# Editing a minibinder against a Pseudoclavibacter redoxin domain-containing protein

Target sequence: MITTLPPFALPDQFGAVVRREDLAGPICLVFYPHAFTPVCTGELDRLAAAHDRFHAAGVHLLAASTDPVSALAAWHRATPRPFPLLSDFWPHGALAAACEAFDPATGDARRVSLWADADGRVVDRVSSPAGSPRPGEWYERMLRAASPAAQPRAGTPPTGASEAAPAGAPGGPGRI

Starting binder sequence: NDYKILGKYSKELVEGLIEGLKEAKKEGPLEPLYKNILKKYKEFFEKNPEAKKILEEKYKKIKKQ

Predicted complex (target, then binder):
Amino acid sequence: MITTLPPFALPDQFGAVVRREDLAGPICLVFYPHAFTPVCTGELDRLAAAHDRFHAAGVHLLAASTDPVSALAAWHRATPRPFPLLSDFWPHGALAAACEAFDPATGDARRVSLWADADGRVVDRVSSPAGSPRPGEWYERMLRAASPAAQPRAGTPPTGASEAAPAGAPGGPGRI
Amino acid sequence: NDYKILGKYSKELVEGLIEGLKEAKKEGPLEPLYKNILKKYKEFFEKNPEAKKILEEKYKKIKKQ
Repeated sequence: MITTLPPFALPDQFGAVVRREDLAGPICLVFYPHAFTPVCTGELDRLAAAHDRFHAAGVHLLAASTDPVSALAAWHRATPRPFPLLSDFWPHGALAAACEAFDPATGDARRVSLWADADGRVVDRVSSPAGSPRPGEWYERMLRAASPAAQPRAGTPPTGASEAAPAGAPGGPGRI
Repeated sequence: NDYKILGKYSKELVEGLIEGLKEAKKEGPLEPLYKNILKKYKEFFEKNPEAKKILEEKYKKIKKQ
């Protein structure tokens, strides 16, 4: 299992190169097999609805597949998403393979998500089989650990007010 | 069937694949990339044989350059 997020410099759906070295803070890297598949669409829609929570926690949310930039651009036009869709097309699947998330039998990235801290250390990963979404509870746990307002404090005096609601409360940023 | 939705963007996909193959040619042999393209988009090309034909013709041209 990898312990450090590898370097990368990959184009997103707009053709803009996203470089690992330019991303300060934690990184949530979400590999997925294909643009336009129902399970991937549902997963990325849930992440899009929660993007404000990633932003508030200072976490760079990135998705990656082995589709070319033009397919990702078309997908974005059909369903805009507020995070980069990285094209791991050339060298084909190289980032996915370095992250142990490439399937050579299909040429696809697997359903694997990695969470790296600000130093680039892989804190945890999650996977799901084909046809099954990754559990939203994994992202919720990782976001909670990364958010200063959500961290428990030992010896904290009682405030008398209700505690902060979990992310995804009605009227708040979307739940994963 | 997700490849039906992608089919309305077949021009963008094929153009992107051709562009990607041209860039990859500068770096090394194309066969491994082309095999992965055919695996990944197998169902799309089965339902869009005209798109596959265009890609095959362009690939042969790129290989010869």

The site on this redoxin domain-containing protein combines a helical stretch, from V69 to A78, with loops carrying H34, F36, D67, P68, F89, W90 and D108. The 65-residue binder meets it with two helices.

All structures and shifts in binding described here come from computation, not experiment. Each round edits the working design, the best so far, and is judged against it. Edits always name binder residues.

## Round 1

Q: What does E12->L do in the binder's first helix?

A: Predicted binding is far weaker. E12 forms a salt bridge with target R77, and its backbone hydrogen bonds to target S70. The variant cannot be placed reliably on the target, plausibly because leucine has no charge to pair with the arginine.

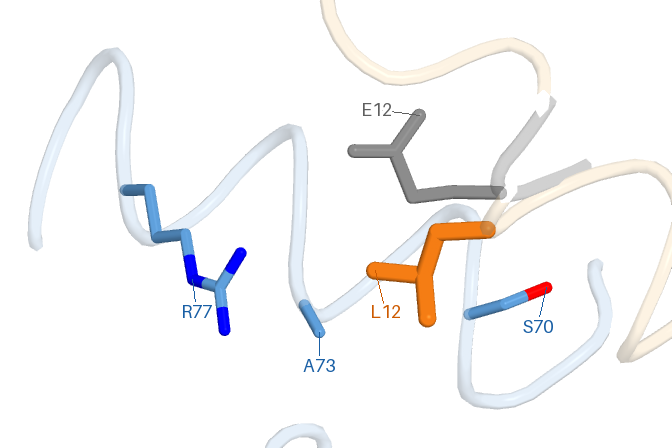
E12->L beside target S70, A73 and R77, with the old side chain in gray, the new one in orange and target residues in blue. Dashes in these pictures mark polar contacts in a single prediction; the text follows the consensus of the predictions, so the two can differ.

## Round 2

Q: How does the design fare with A24->F and Y41->H, one edit in each helix?

A: The modelled interaction gets much weaker, and no dependable arrangement emerges. Beforehand, A24 rests against target W90, while Y41 lies on target H34 and hydrogen bonds to D67. Phenylalanine may crowd the tryptophan, or the shorter histidine may fail to reach the aspartate.

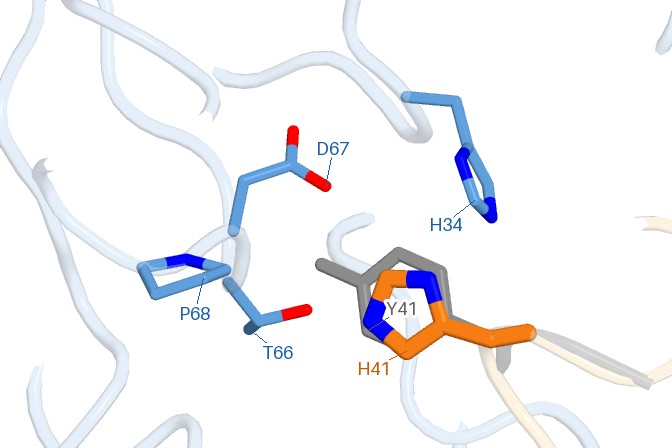
Y41->H laid onto the earlier design's pose, near target H34, T66, D67 and P68.

## Round 3

Q: What follows from L17->T, midway along the first helix?

A: Predicted binding is weaker. Leucine nestles against target P68 and F89, whereas threonine only grazes them. A short, polar side chain probably covers this hydrophobic patch less well.

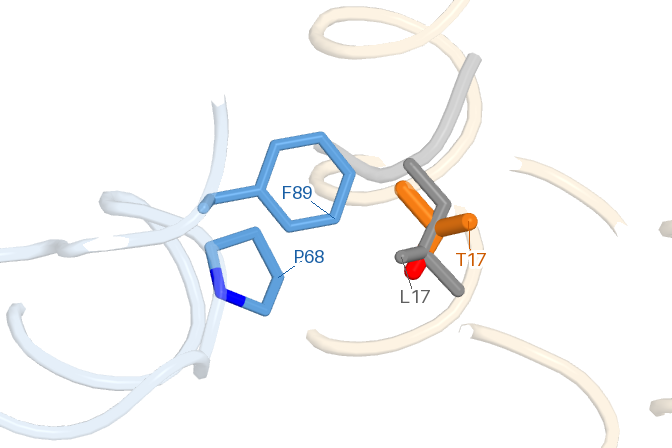
L17->T with target P68 and F89.

## Round 4

Q: What about the neighboring edits G20->P and L21->M?

A: Together they weaken the modelled interaction. Both original residues just brush target F89. P20 now presses against that ring, but M21 makes no lasting contact. Elsewhere, binder L13 gains target A71 and binder K39 bonds to the backbone of target A105, while binder D2 loses target T37 and P38 and binder E12 loses its bond to target S70. Proline may distort the helix and cause these scattered shifts, though it is not tested alone.

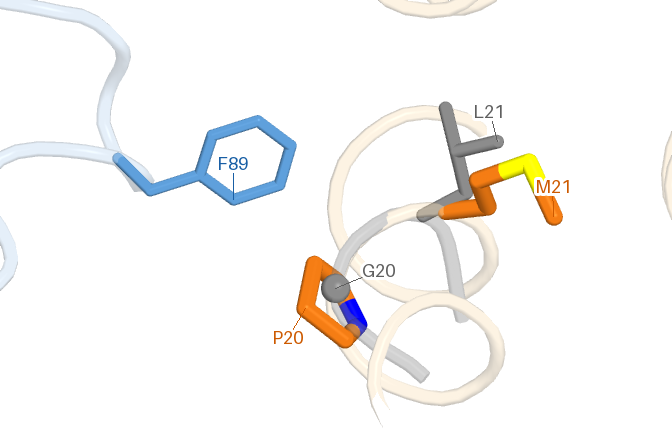
G20->P and L21->M beside target F89.

## Round 5

Q: How do two new aromatic side chains, from Y3->W and K40->Y, affect the design?

A: Predicted binding is much weaker, with no trustworthy placement. Y3 has no regular partner on the target. K40, however, forms salt bridges with target D67 and D108 and hydrogen bonds with P33, H34, T66 and T106. Losing a positive charge in this acidic, polar pocket is the likelier cause, although the edits are not separated.

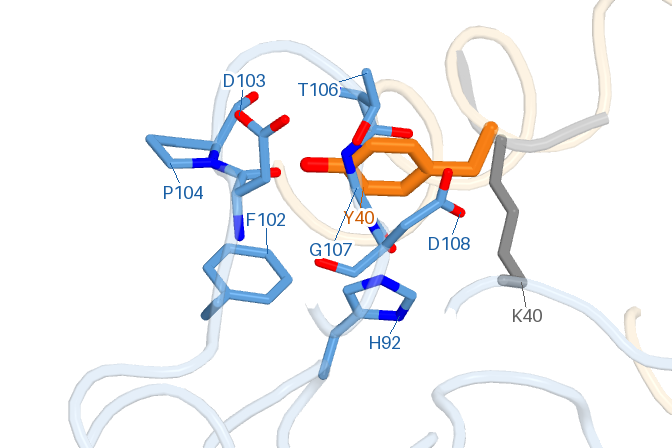
K40->Y laid onto the earlier design's pose, with target residues including H92, T106 and D108.

## Round 6

Q: What happens with E27->M, late in the first helix?

A: The modelled interaction gets far weaker. E27 lies against target W90, and the variant's position on the target is uncertain. That contact does not explain the result, since methionine usually sits comfortably on aromatic rings.

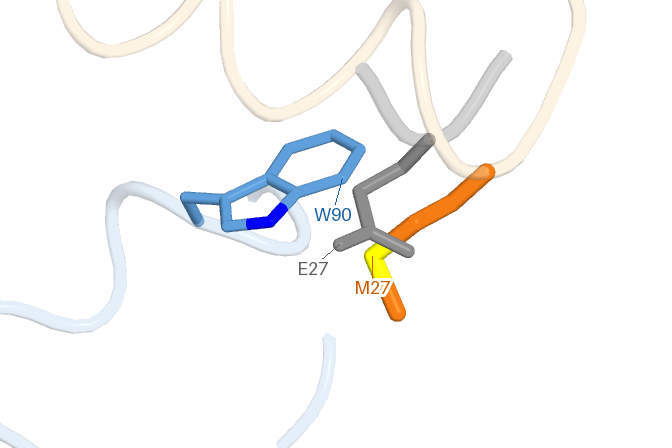
E27->M next to target W90.

## Round 7

Q: What comes of combining E12->M with G20->Q?

A: Much weaker predicted binding, without a reliable model of the complex. As in round 1, binder position 12 loses the charge that pairs with target R77. Glutamine also adds bulk where glycine skims target F89, so either edit could contribute.

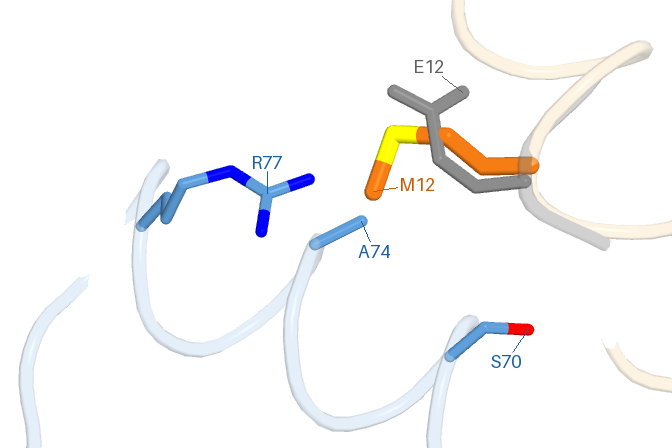
E12->M laid onto the earlier design's pose, near target S70, A74 and R77.

## Round 8

Q: Where do A24->L and K39->E take the design?

A: They make the modelled interaction far weaker, and the new contacts cannot be read with confidence. K39 leans on target T106 and hydrogen bonds to the backbone of P104. A glutamate side chain cannot donate such a bond and may be repelled by nearby target D108. Leucine might also be too large for alanine's place against target W90.

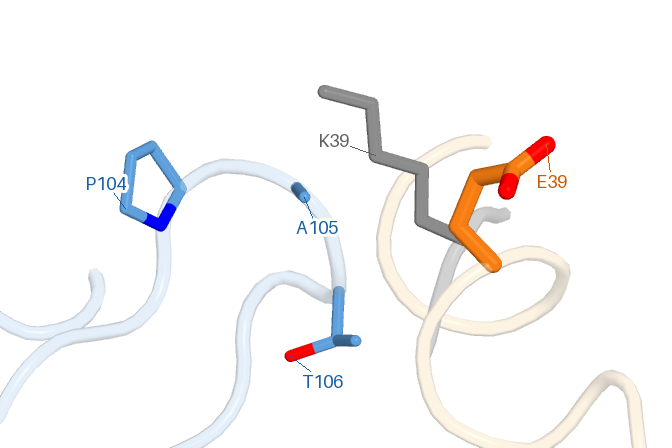
K39->E with target P104, A105 and T106.

## Round 9

Q: What is the effect of L13->R in the first helix?

A: Predicted binding is far weaker. L13 sits on target P68, and the arginine variant finds no convincing fit. A long, charged side chain is probably costly to bury against this nonpolar ring. The starting sequence is still the working design.

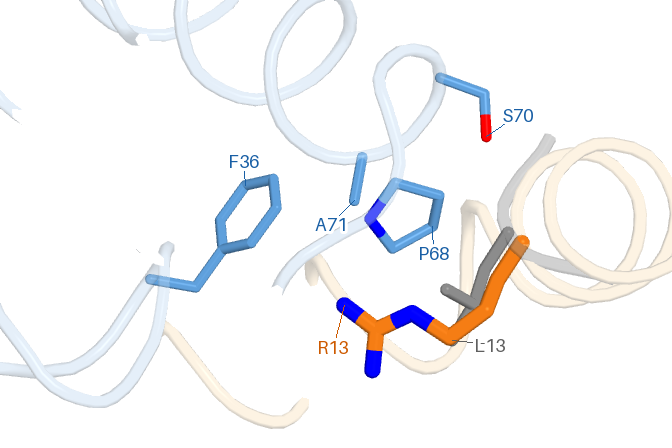
L13->R among target F36, P68, S70 and A71.

## Round 10

Q: How does the pair L17->M and E23->K compare?

A: The modelled interaction gets stronger, and both edits enter the working design. M17 keeps leucine's contact with target F89, though not with P68. K23 settles against target W90, whereas E23 has no stable contact. Lysine's long chain and positive charge both suit an aromatic face, which may explain the gain, but neither edit is tested alone.

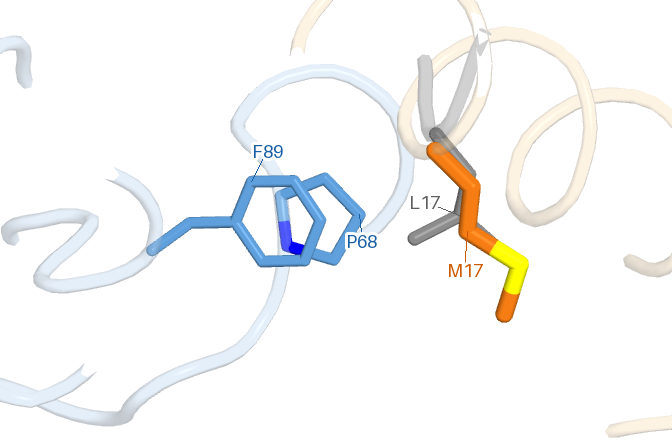
L17->M with target P68 and F89.

## Round 11

Q: What does adding a side chain through G16->E do?

A: Predicted binding is stronger, so the edit is kept. Glycine offers only a backbone hydrogen bond to target S70. Glutamate fits against target P68, V69 and F89 and hydrogen bonds to the backbone of V69 and S70, as well as the S70 side chain. It probably caps the start of this target helix, where exposed backbone NH groups welcome a negative charge.

Other contacts shift too. Binder Y9 trades target F36 for R77, binder L13 gains target S70, and binder D2 leaves target T37 and P38.

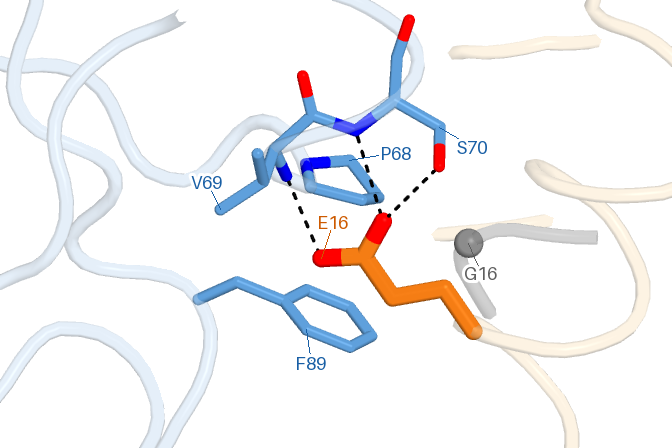
G16->E with target P68, V69, S70 and F89.

## Round 12

Q: And D2->N, near the binder's N-terminus?

A: Predicted binding is essentially unchanged, and the working design keeps D2. Aspartate now only grazes target F36, while asparagine makes fuller contact. That difference at the edge of the interface seems to count for little.

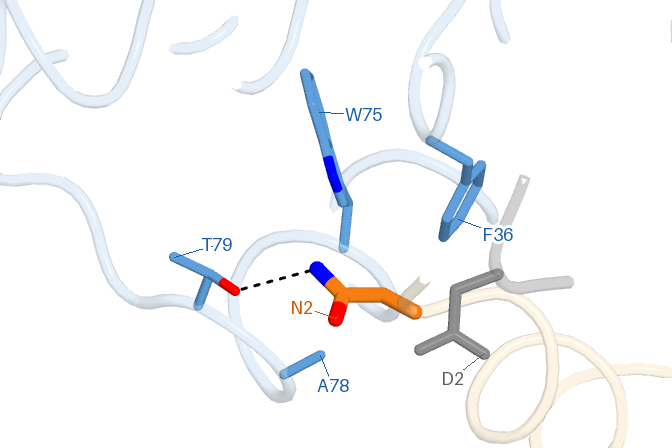
D2->N near target F36, W75, A78 and T79.

## Round 13

Q: What results from L6->F together with A24->Q?

A: The modelled interaction gets weaker. F6 retains leucine's contacts with target F36 and A71 and adds A74. Q24, however, only skims target W90, P91 and H92, where alanine sits snugly on W90, and binder L33 loses that tryptophan as well. Looser packing there is a plausible cause, though F6 cannot be cleared.

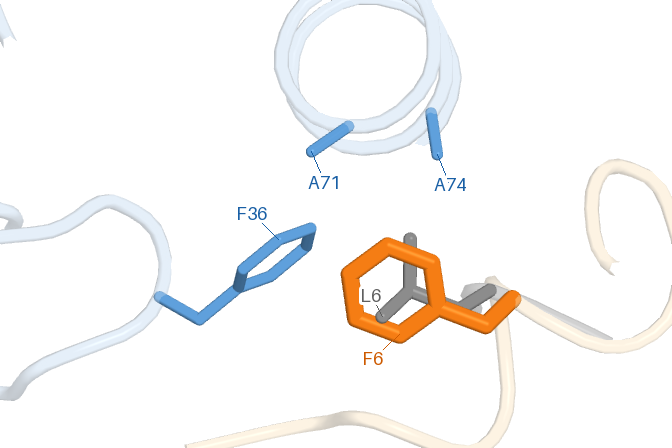
L6->F with target F36, A71 and A74.

## Round 14

Q: How does the design respond to K8->E and K39->R?

A: Predicted binding is stronger, and both edits are carried forward. K8 has no lasting contact, but E8 forms a salt bridge with target R77. K39 by now only brushes target T106, whereas R39 hydrogen bonds to that residue's backbone and pairs with target D108. Binder I5 also gains target R77 and binder L6 gains target A74, while binder Y9 loses its hydrogen bond to R77. Better charge matching probably helps, though each edit's share is unknown.

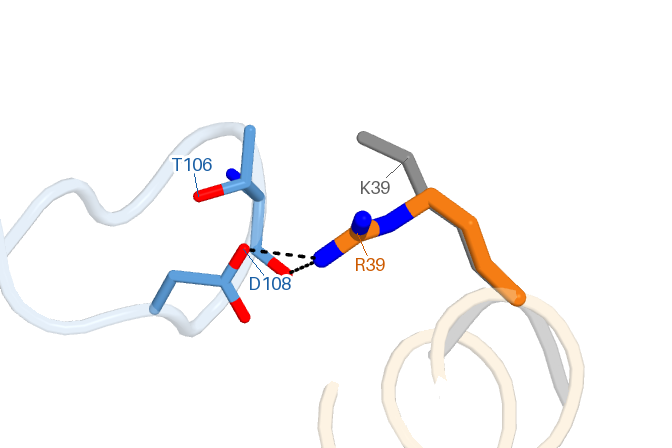
K39->R with target T106 and D108.

## Round 15

Q: What do E16->A and M17->K do side by side?

A: The modelled interaction gets much weaker, leaving no credible placement, and neither edit is kept. Alanine cannot reproduce the hydrogen bonds from the E16 side chain to target V69 and S70. M17 is only in light contact with target F89 at this stage, but lysine brings a charge to that hydrophobic patch. Either change could be responsible.

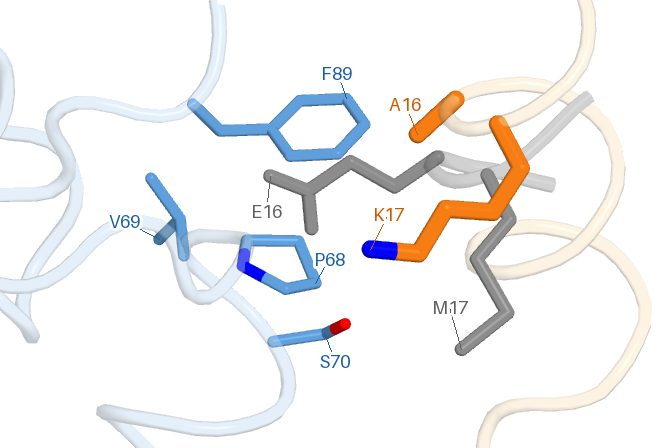
E16->A and M17->K with target P68, V69, S70 and F89.

## The resulting design

The best design is the one from round 14, carrying K8->E, G16->E, L17->M, E23->K and K39->R. Its predicted binding is far stronger than that of the starting design, and its interface is modelled with confidence.

Final binder sequence: NDYKILGEYSKELVEEMIEGLKKAKKEGPLEPLYKNILRKYKEFFEKNPEAKKILEEKYKKIKKQ

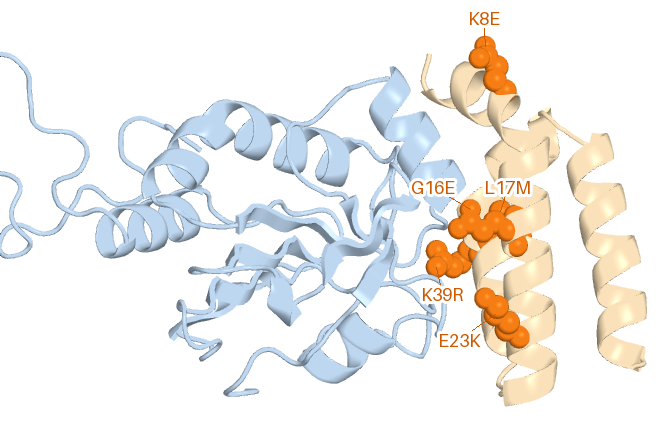
The whole final complex, with the target in pale blue, the binder in pale orange and side chains that differ from the start as orange spheres.

## What this target wants from a binder

Along the target's helical stretch, the predictions favor acidic side chains on the binder's first helix. The clearest case is E16, whose edit helps on its own and which hydrogen bonds to target V69 and S70. Binder E8 pairs with target R77. E12 also appears worth keeping, although its own early salt bridge to R77 is absent from the final model.

At the acidic pocket around target D67 and D108, they favor positive charges and hydrogen bond donors on the second helix, supplied by binder R39, K40, N36 and Y41.

The nonpolar surfaces call for close packing. Binder I5, L6, Y9 and L13 cover target F36, P68 and the alanine-rich helix, while binder L33 and I37 cover target F89. Nearby, the better designs have leucine or methionine at binder position 17. Target W90 is surrounded by binder K23, a small A24, E27 and L33.

The predictions argue against leucine at binder position 12, arginine at 13, threonine at 17 and methionine at 27. With less certainty, because these edits come in pairs, they also argue against enlarging binder G20 or A24, placing an acid at 39 or a lysine at 17, and giving up E16, K40 or Y41.